Researcher: The target is a bacterial rubrerythrin diiron-binding domain-containing protein.

Target sequence: MLKDYQMQLLGFLEQLEMEISNLYKLFAEQFPGHQDLWAEMSREELQHAEYVRTLKAFALSGHVTFDEKMTKTYTIRSIIDDIRDKYKKTENHQYSVVNALSFSLSLEQSIIEHKFYNYFSSNDPGAVLLINNIREETSAHESQVKKALDEEKKRTTVR

Starting minibinder: MSRREREEAIIEAFIRDAQEAVREMRARGSSPDEMMAELERLHRRALRLLPREVARALIPISVVILKKEGGLTAREAEGFYERLRRVLQ

All structures and effects on binding here are computed, not measured.

What does p.Val64Tyr do in the binder's helix 3?

Modeller: It is predicted to destabilize the complex greatly. Val64 sits against target Tyr51, Leu130 and Asn133, whereas the tyrosine variant cannot be placed reliably. The aromatic ring is probably too large for that space. The starting design remains the template, the best so far.

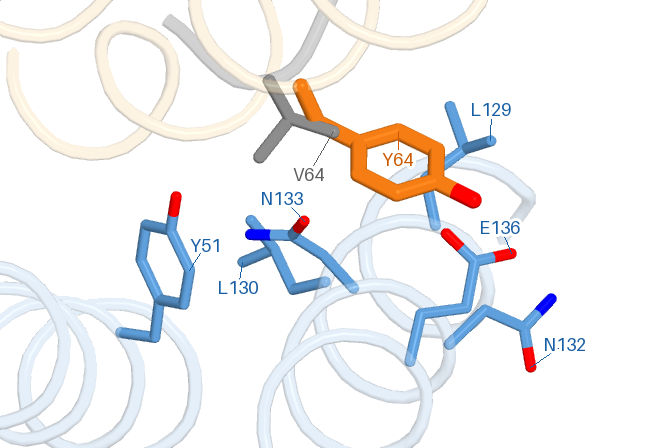
Binder p.Val64Tyr, with the old side chain gray, the new one orange, and target residues including Tyr51, Leu130 and Asn133 blue. Only one of the repeated predictions is pictured each time, with dashes for its possible hydrogen bonds; the text goes by what most predictions agree on, which may be fewer bonds.

Researcher: What about p.Pro60Phe with p.Val64Gly in that helix?

Modeller: The pair is far inferior by the score. Pro60 normally meets target Tyr51 and Thr54, but this variant has no dependable binding orientation. Phenylalanine might crowd the surface, and glycine might leave a cavity or loosen the helix; their effects cannot be separated.

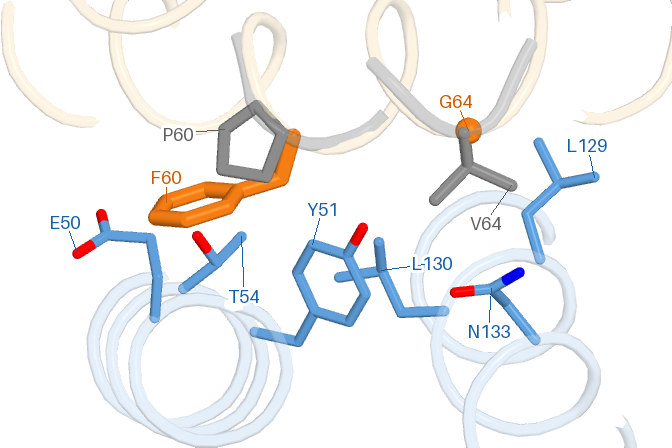
Binder p.Pro60Phe and p.Val64Gly, laid onto the template's pose near target Tyr51, Thr54 and Leu130.

Researcher: And p.Glu7Arg in helix 1?

Modeller: The modelled interaction gets weaker. Glu7 hydrogen-bonds to target His63, while arginine finds no lasting partner. Contacts form with target Ser61 and Gly62, but others with Pro125, His63 and Phe58 disappear, suggesting that the charge reversal shifts the binder.

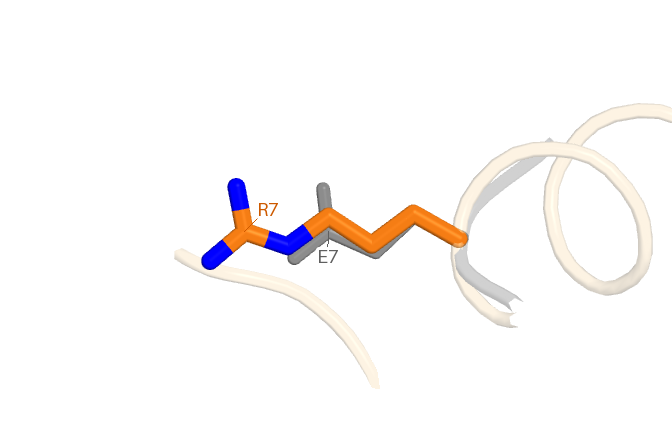
Binder p.Glu7Arg, with the old binder laid onto the new pose and no target residue near enough to draw.

Researcher: How does p.Pro60Leu fare in helix 3?

Modeller: Its predicted effect is negative. Leucine keeps proline's contacts with target Tyr51 and Thr54 and adds Glu50, but binder Glu7 and Val54 lose target His63. The extra bulk may lever another part of the interface away.

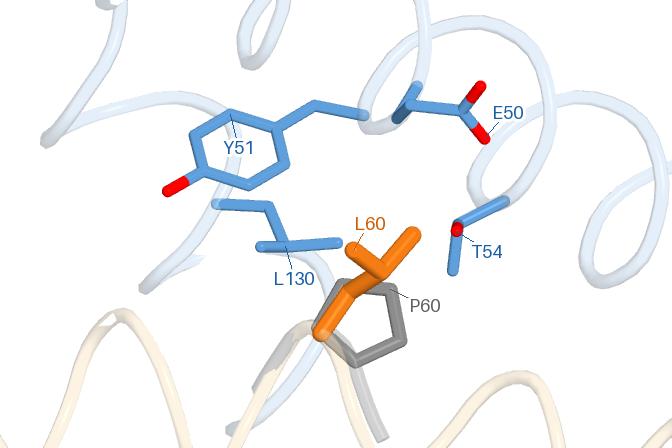
Binder p.Pro60Leu beside target Glu50, Tyr51 and Thr54.

Researcher: What happens with p.Arg4Ile in helix 1?

Modeller: It is predicted to stabilize the complex, and this variant becomes the template. Arginine's hydrogen bond to the backbone of target Gly62 gives way to packing against that residue, and binder Glu12 now meets target Pro125. A compact nonpolar side chain may fit the Gly62 loop better than a long, flexible one.

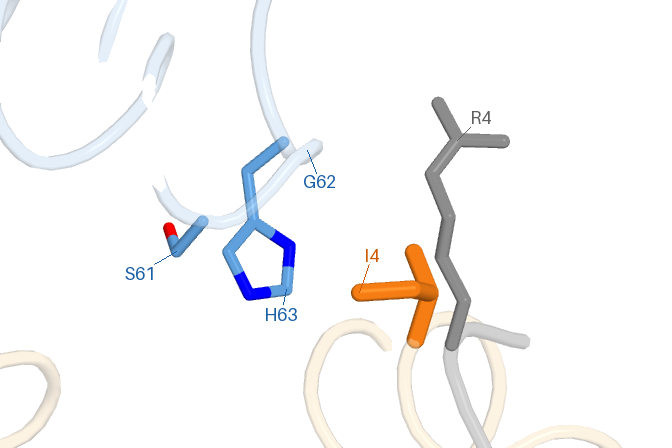
Binder p.Arg4Ile beside target Ser61, Gly62 and His63.

Researcher: And p.Glu20Arg, further along that helix?

Modeller: The predicted effect is neutral, so the template stays. Neither side chain steadily engages the target, which probably explains why reversing this charge matters so little.

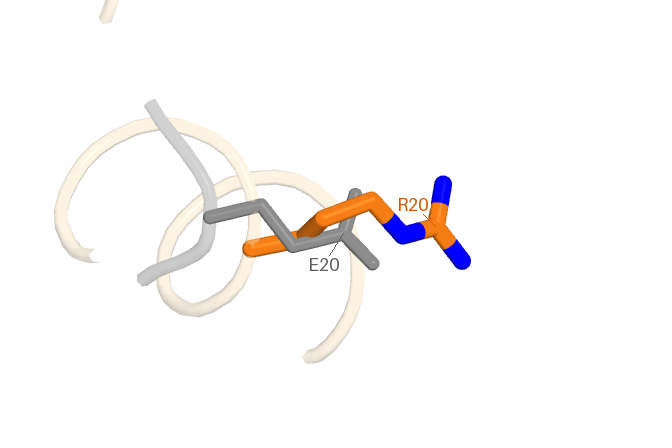
Binder p.Glu20Arg, with no target residue near enough to draw.

Researcher: What does p.Ala57Arg do in helix 3?

Modeller: The modelled interaction gets stronger, and the substitution is carried forward. Alanine touches only target Phe58. Arginine keeps that contact, lies against the target's own Ala57, and hydrogen-bonds to that residue's backbone and to target Ser61. Its long stem and polar tip seem to suit this mixed surface.

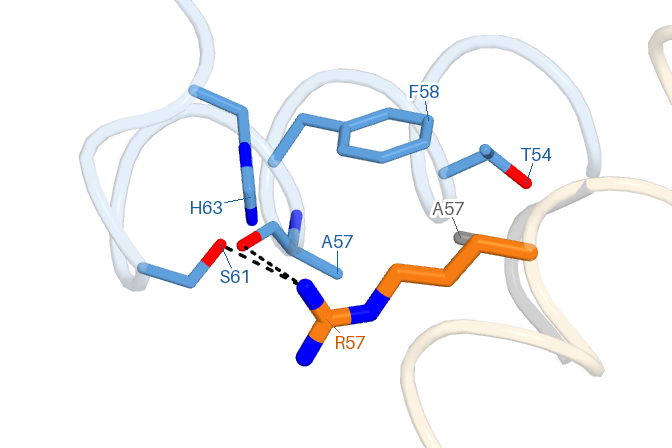
Binder p.Ala57Arg beside target Ala57, Phe58 and Ser61.

Researcher: How about p.Glu12Gly in helix 1?

Modeller: This variant is inferior by the score. Contact with target Pro125 disappears, binder Glu8 replaces Glu7 at target His63, and binder Arg57 loses its bond to the target backbone. Glycine's flexibility may unsettle the helix in this particular template.

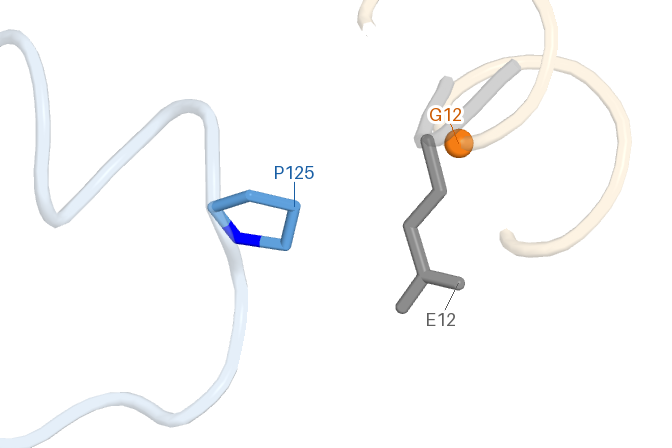
Binder p.Glu12Gly near target Pro125.

Researcher: And p.Ala77Ser in helix 4?

Modeller: It is far superior by the score and joins the template. Alanine only grazes target Gln47, whereas serine hydrogen-bonds to it, plausibly satisfying the amide with little added bulk. Elsewhere, binder Ile15 gains target Leu129 and the backbone of binder Ala74 bonds to target Glu40, although some other contacts lapse.

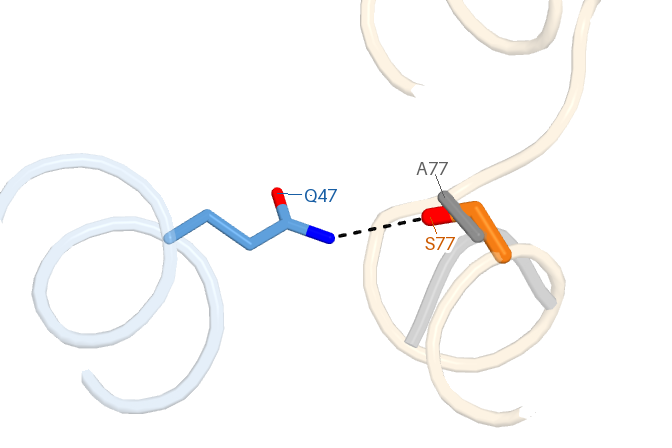
Binder p.Ala77Ser beside target Gln47.

Researcher: What comes of p.Ile15Arg in helix 1?

Modeller: The modelled interaction gets much weaker. Isoleucine rests against target Pro125 and Leu129, while arginine keeps only Pro125. Binder Glu12 also loses that proline, and binder Ile61 loses target Phe58. This nonpolar patch probably accommodates a charge poorly.

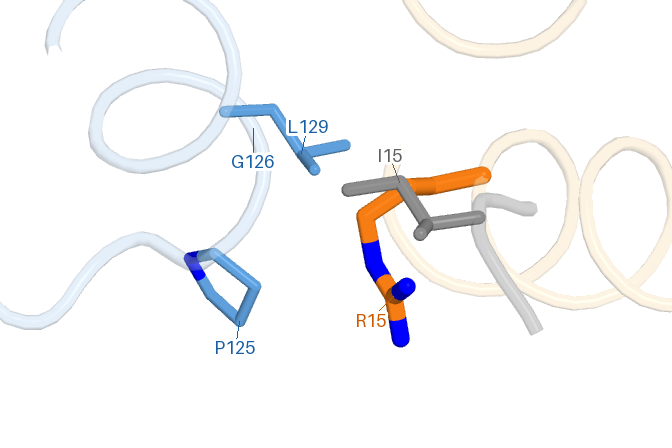
Binder p.Ile15Arg beside target Pro125, Gly126 and Leu129.

Researcher: What about p.Glu8Trp with p.Glu12Met, also in helix 1?

Modeller: The predicted effect is strongly negative. Tryptophan keeps contact with target His63 and lies against Asp124, removing a close approach of like charges, while methionine retains target Pro125. However, binder Ile15 loses target Leu129, and binder Arg57 loses target Thr54 and Ser61. Added bulk may displace the binder, though neither substitution can be blamed individually.

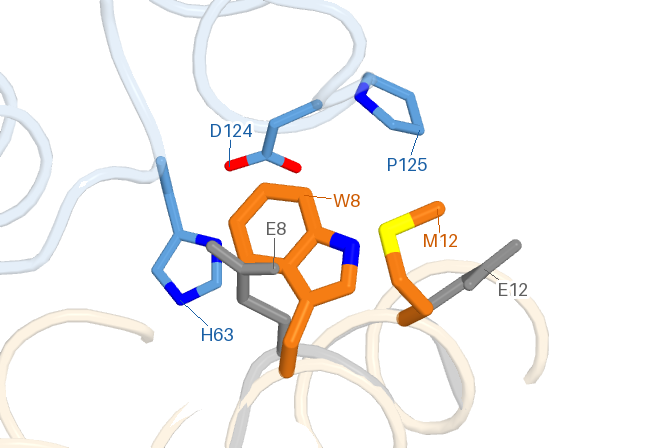
Binder p.Glu8Trp and p.Glu12Met near target His63, Asp124 and Pro125, with the old binder laid onto the new pose.

Researcher: And p.Glu12Asp in helix 1 with p.Lys67Ala in helix 3?

Modeller: Together they are predicted to destabilize the complex. Lys67 forms a salt bridge with target Glu137 and hydrogen bonds with Gln47, Tyr51 and Asn133, all of which alanine gives up. The shorter Asp12 hardly reaches target Pro125. Losing the lysine's network is a plausible cause, but this variant does not isolate it.

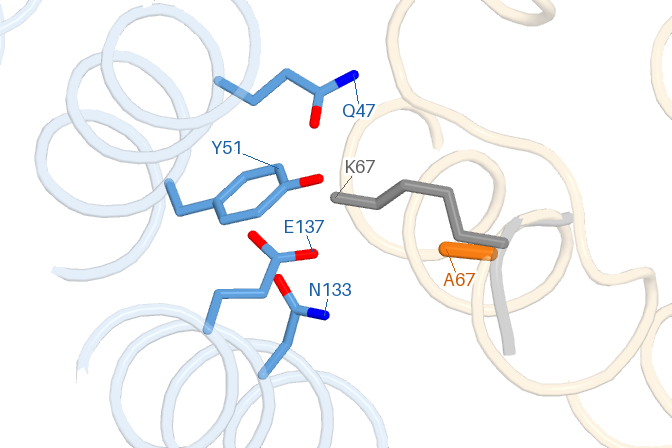
Binder p.Lys67Ala among target Gln47, Tyr51, Asn133 and Glu137.

Researcher: How does p.Arg3Trp fare at the start of helix 1?

Modeller: It is about level by the score and is not kept. Neither residue holds a steady contact with the target, so the large ring apparently has little to act on.

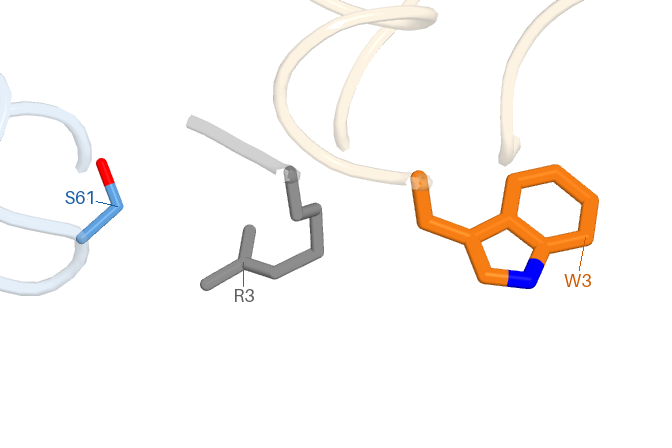
Binder p.Arg3Trp near target Ser61.

Researcher: What about p.Ala74Thr in helix 4?

Modeller: The modelled interaction is essentially unchanged, and alanine stays. Both residues lie against target Arg43 and Glu44. Threonine gains a hydrogen bond to Glu44, but the backbone bond to target Glu40 goes, as do binder Lys67's bonds to target Tyr51 and Asn133. The gains and losses may cancel.

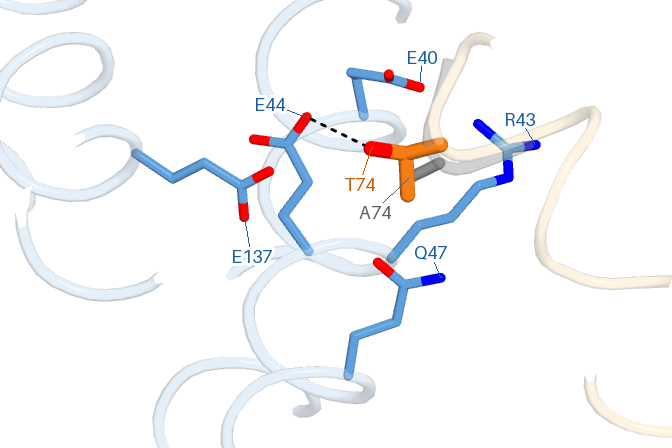
Binder p.Ala74Thr beside target Glu40, Arg43 and Glu44.

Researcher: And p.Ile61Val in helix 3?

Modeller: Its predicted effect is neutral, leaving the template as it is. The shorter valine loses target Phe58 but keeps Gly126 and Leu130. Binder Pro60 also reaches that leucine now, perhaps compensating.

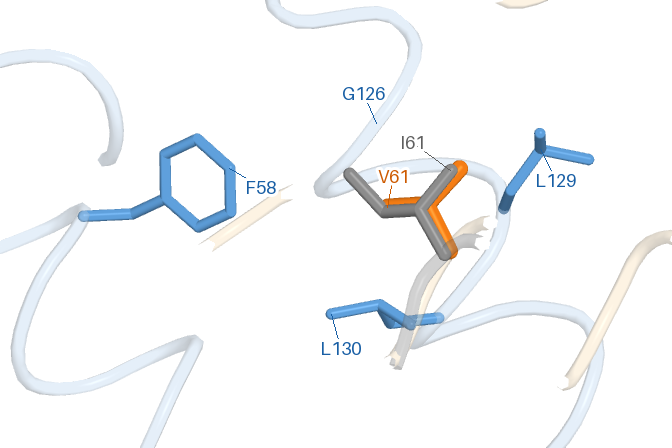
Binder p.Ile61Val near target Phe58, Gly126 and Leu130.

Researcher: What does p.Ile65Phe do, a helical turn away?

Modeller: It is predicted to destabilize the complex severely. Phenylalanine presses against target Leu129, which isoleucine only brushes. Meanwhile, binder Ile15 loses that leucine, binder Ile61 loses target Phe58, and binder Lys67 loses its bond to target Asn133. The ring seems to gain its contact at its neighbours' expense.

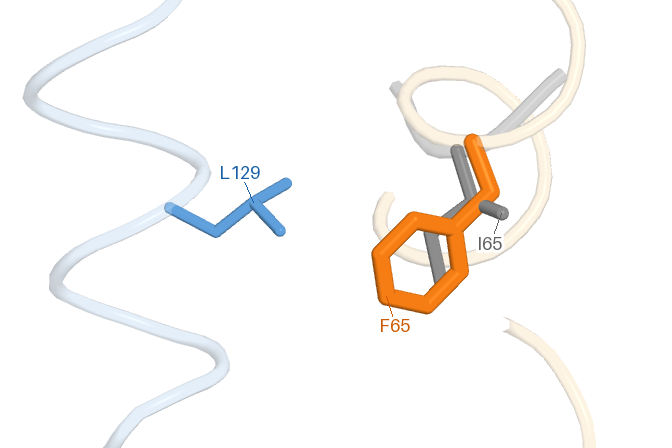
Binder p.Ile65Phe beside target Leu129.

Researcher: How about p.Glu12Gly in helix 1 with p.Phe80Ile in helix 4?

Modeller: The predicted effect is positive, and both enter the template. Gly12 scarcely reaches target Pro125, and position 80 has no steady target contact before or after. Binder Glu8 gains packing with target Asn123 and Asp124, and binder Val63 with target Gln47, while other contacts fade. The contacts do not clearly explain the result. Since p.Glu12Gly alone is inferior on an earlier template, Ile80 may help through internal repacking, but the backgrounds differ.

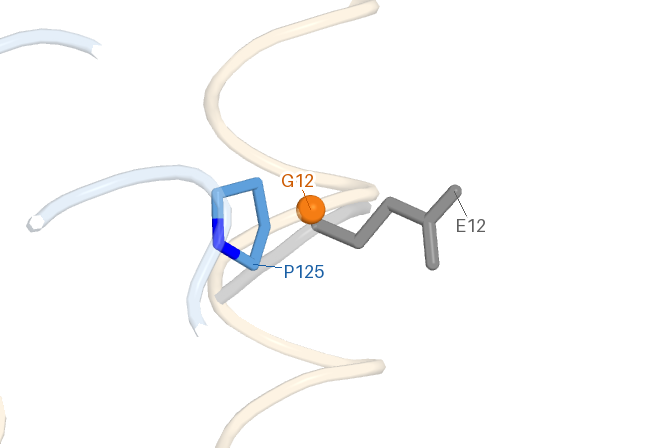
Binder p.Glu12Gly beside target Pro125.

Researcher: And p.Arg75Ala in helix 4?

Modeller: The variant is comparable by the score and is not adopted. Alanine touches target Arg43 as arginine does, suggesting that this contact needs neither length nor charge.

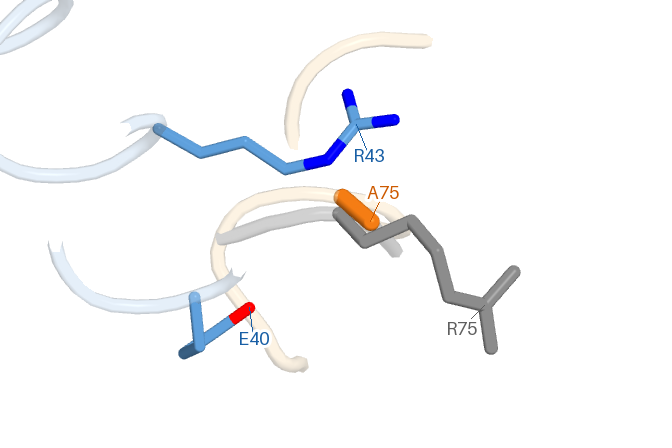
Binder p.Arg75Ala near target Glu40 and Arg43.

Researcher: Which design is best overall?

Modeller: The template carrying p.Arg4Ile, p.Glu12Gly, p.Ala57Arg, p.Ala77Ser and p.Phe80Ile. It is far superior to the start by the score, and its interface is predicted with confidence.

Its sequence: MSRIEREEAIIGAFIRDAQEAVREMRARGSSPDEMMAELERLHRRALRLLPREVARRLIPISVVILKKEGGLTARESEGIYERLRRVLQ

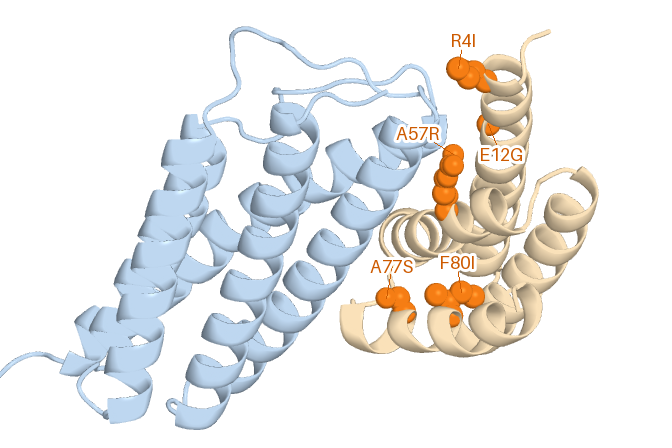
The whole final complex, with the target pale blue, the binder pale orange, and side chains that differ from the start as orange spheres.

Researcher: What does this target want from a binder?

Modeller: The predictions favor a centre of modestly sized nonpolar side chains. Binder Pro60, Ile61 and Val64 cover the patch around target Tyr51, Leu129 and Leu130, with valine tolerated at 61. Binder Ile15 meets target Pro125 and Leu129, and binder Ile4 fits the target's Gly62 loop.

Around that centre, they favor matched polar groups: a small hydroxyl at binder 77 for target Gln47, arginine at 57 for target Phe58 and Ser61, and glutamate at 7 for target His63. Binder Lys67, Lys68 and Glu78 pair with target Glu137, Glu136 and Arg43 respectively, though no variant isolates those salt bridges.

They disfavor extra bulk at binder 60, 64 and 65, arginine at 7 or 15, and large nonpolar residues at 8 and 12 together. A new contact is best judged alongside whatever it displaces elsewhere in the interface.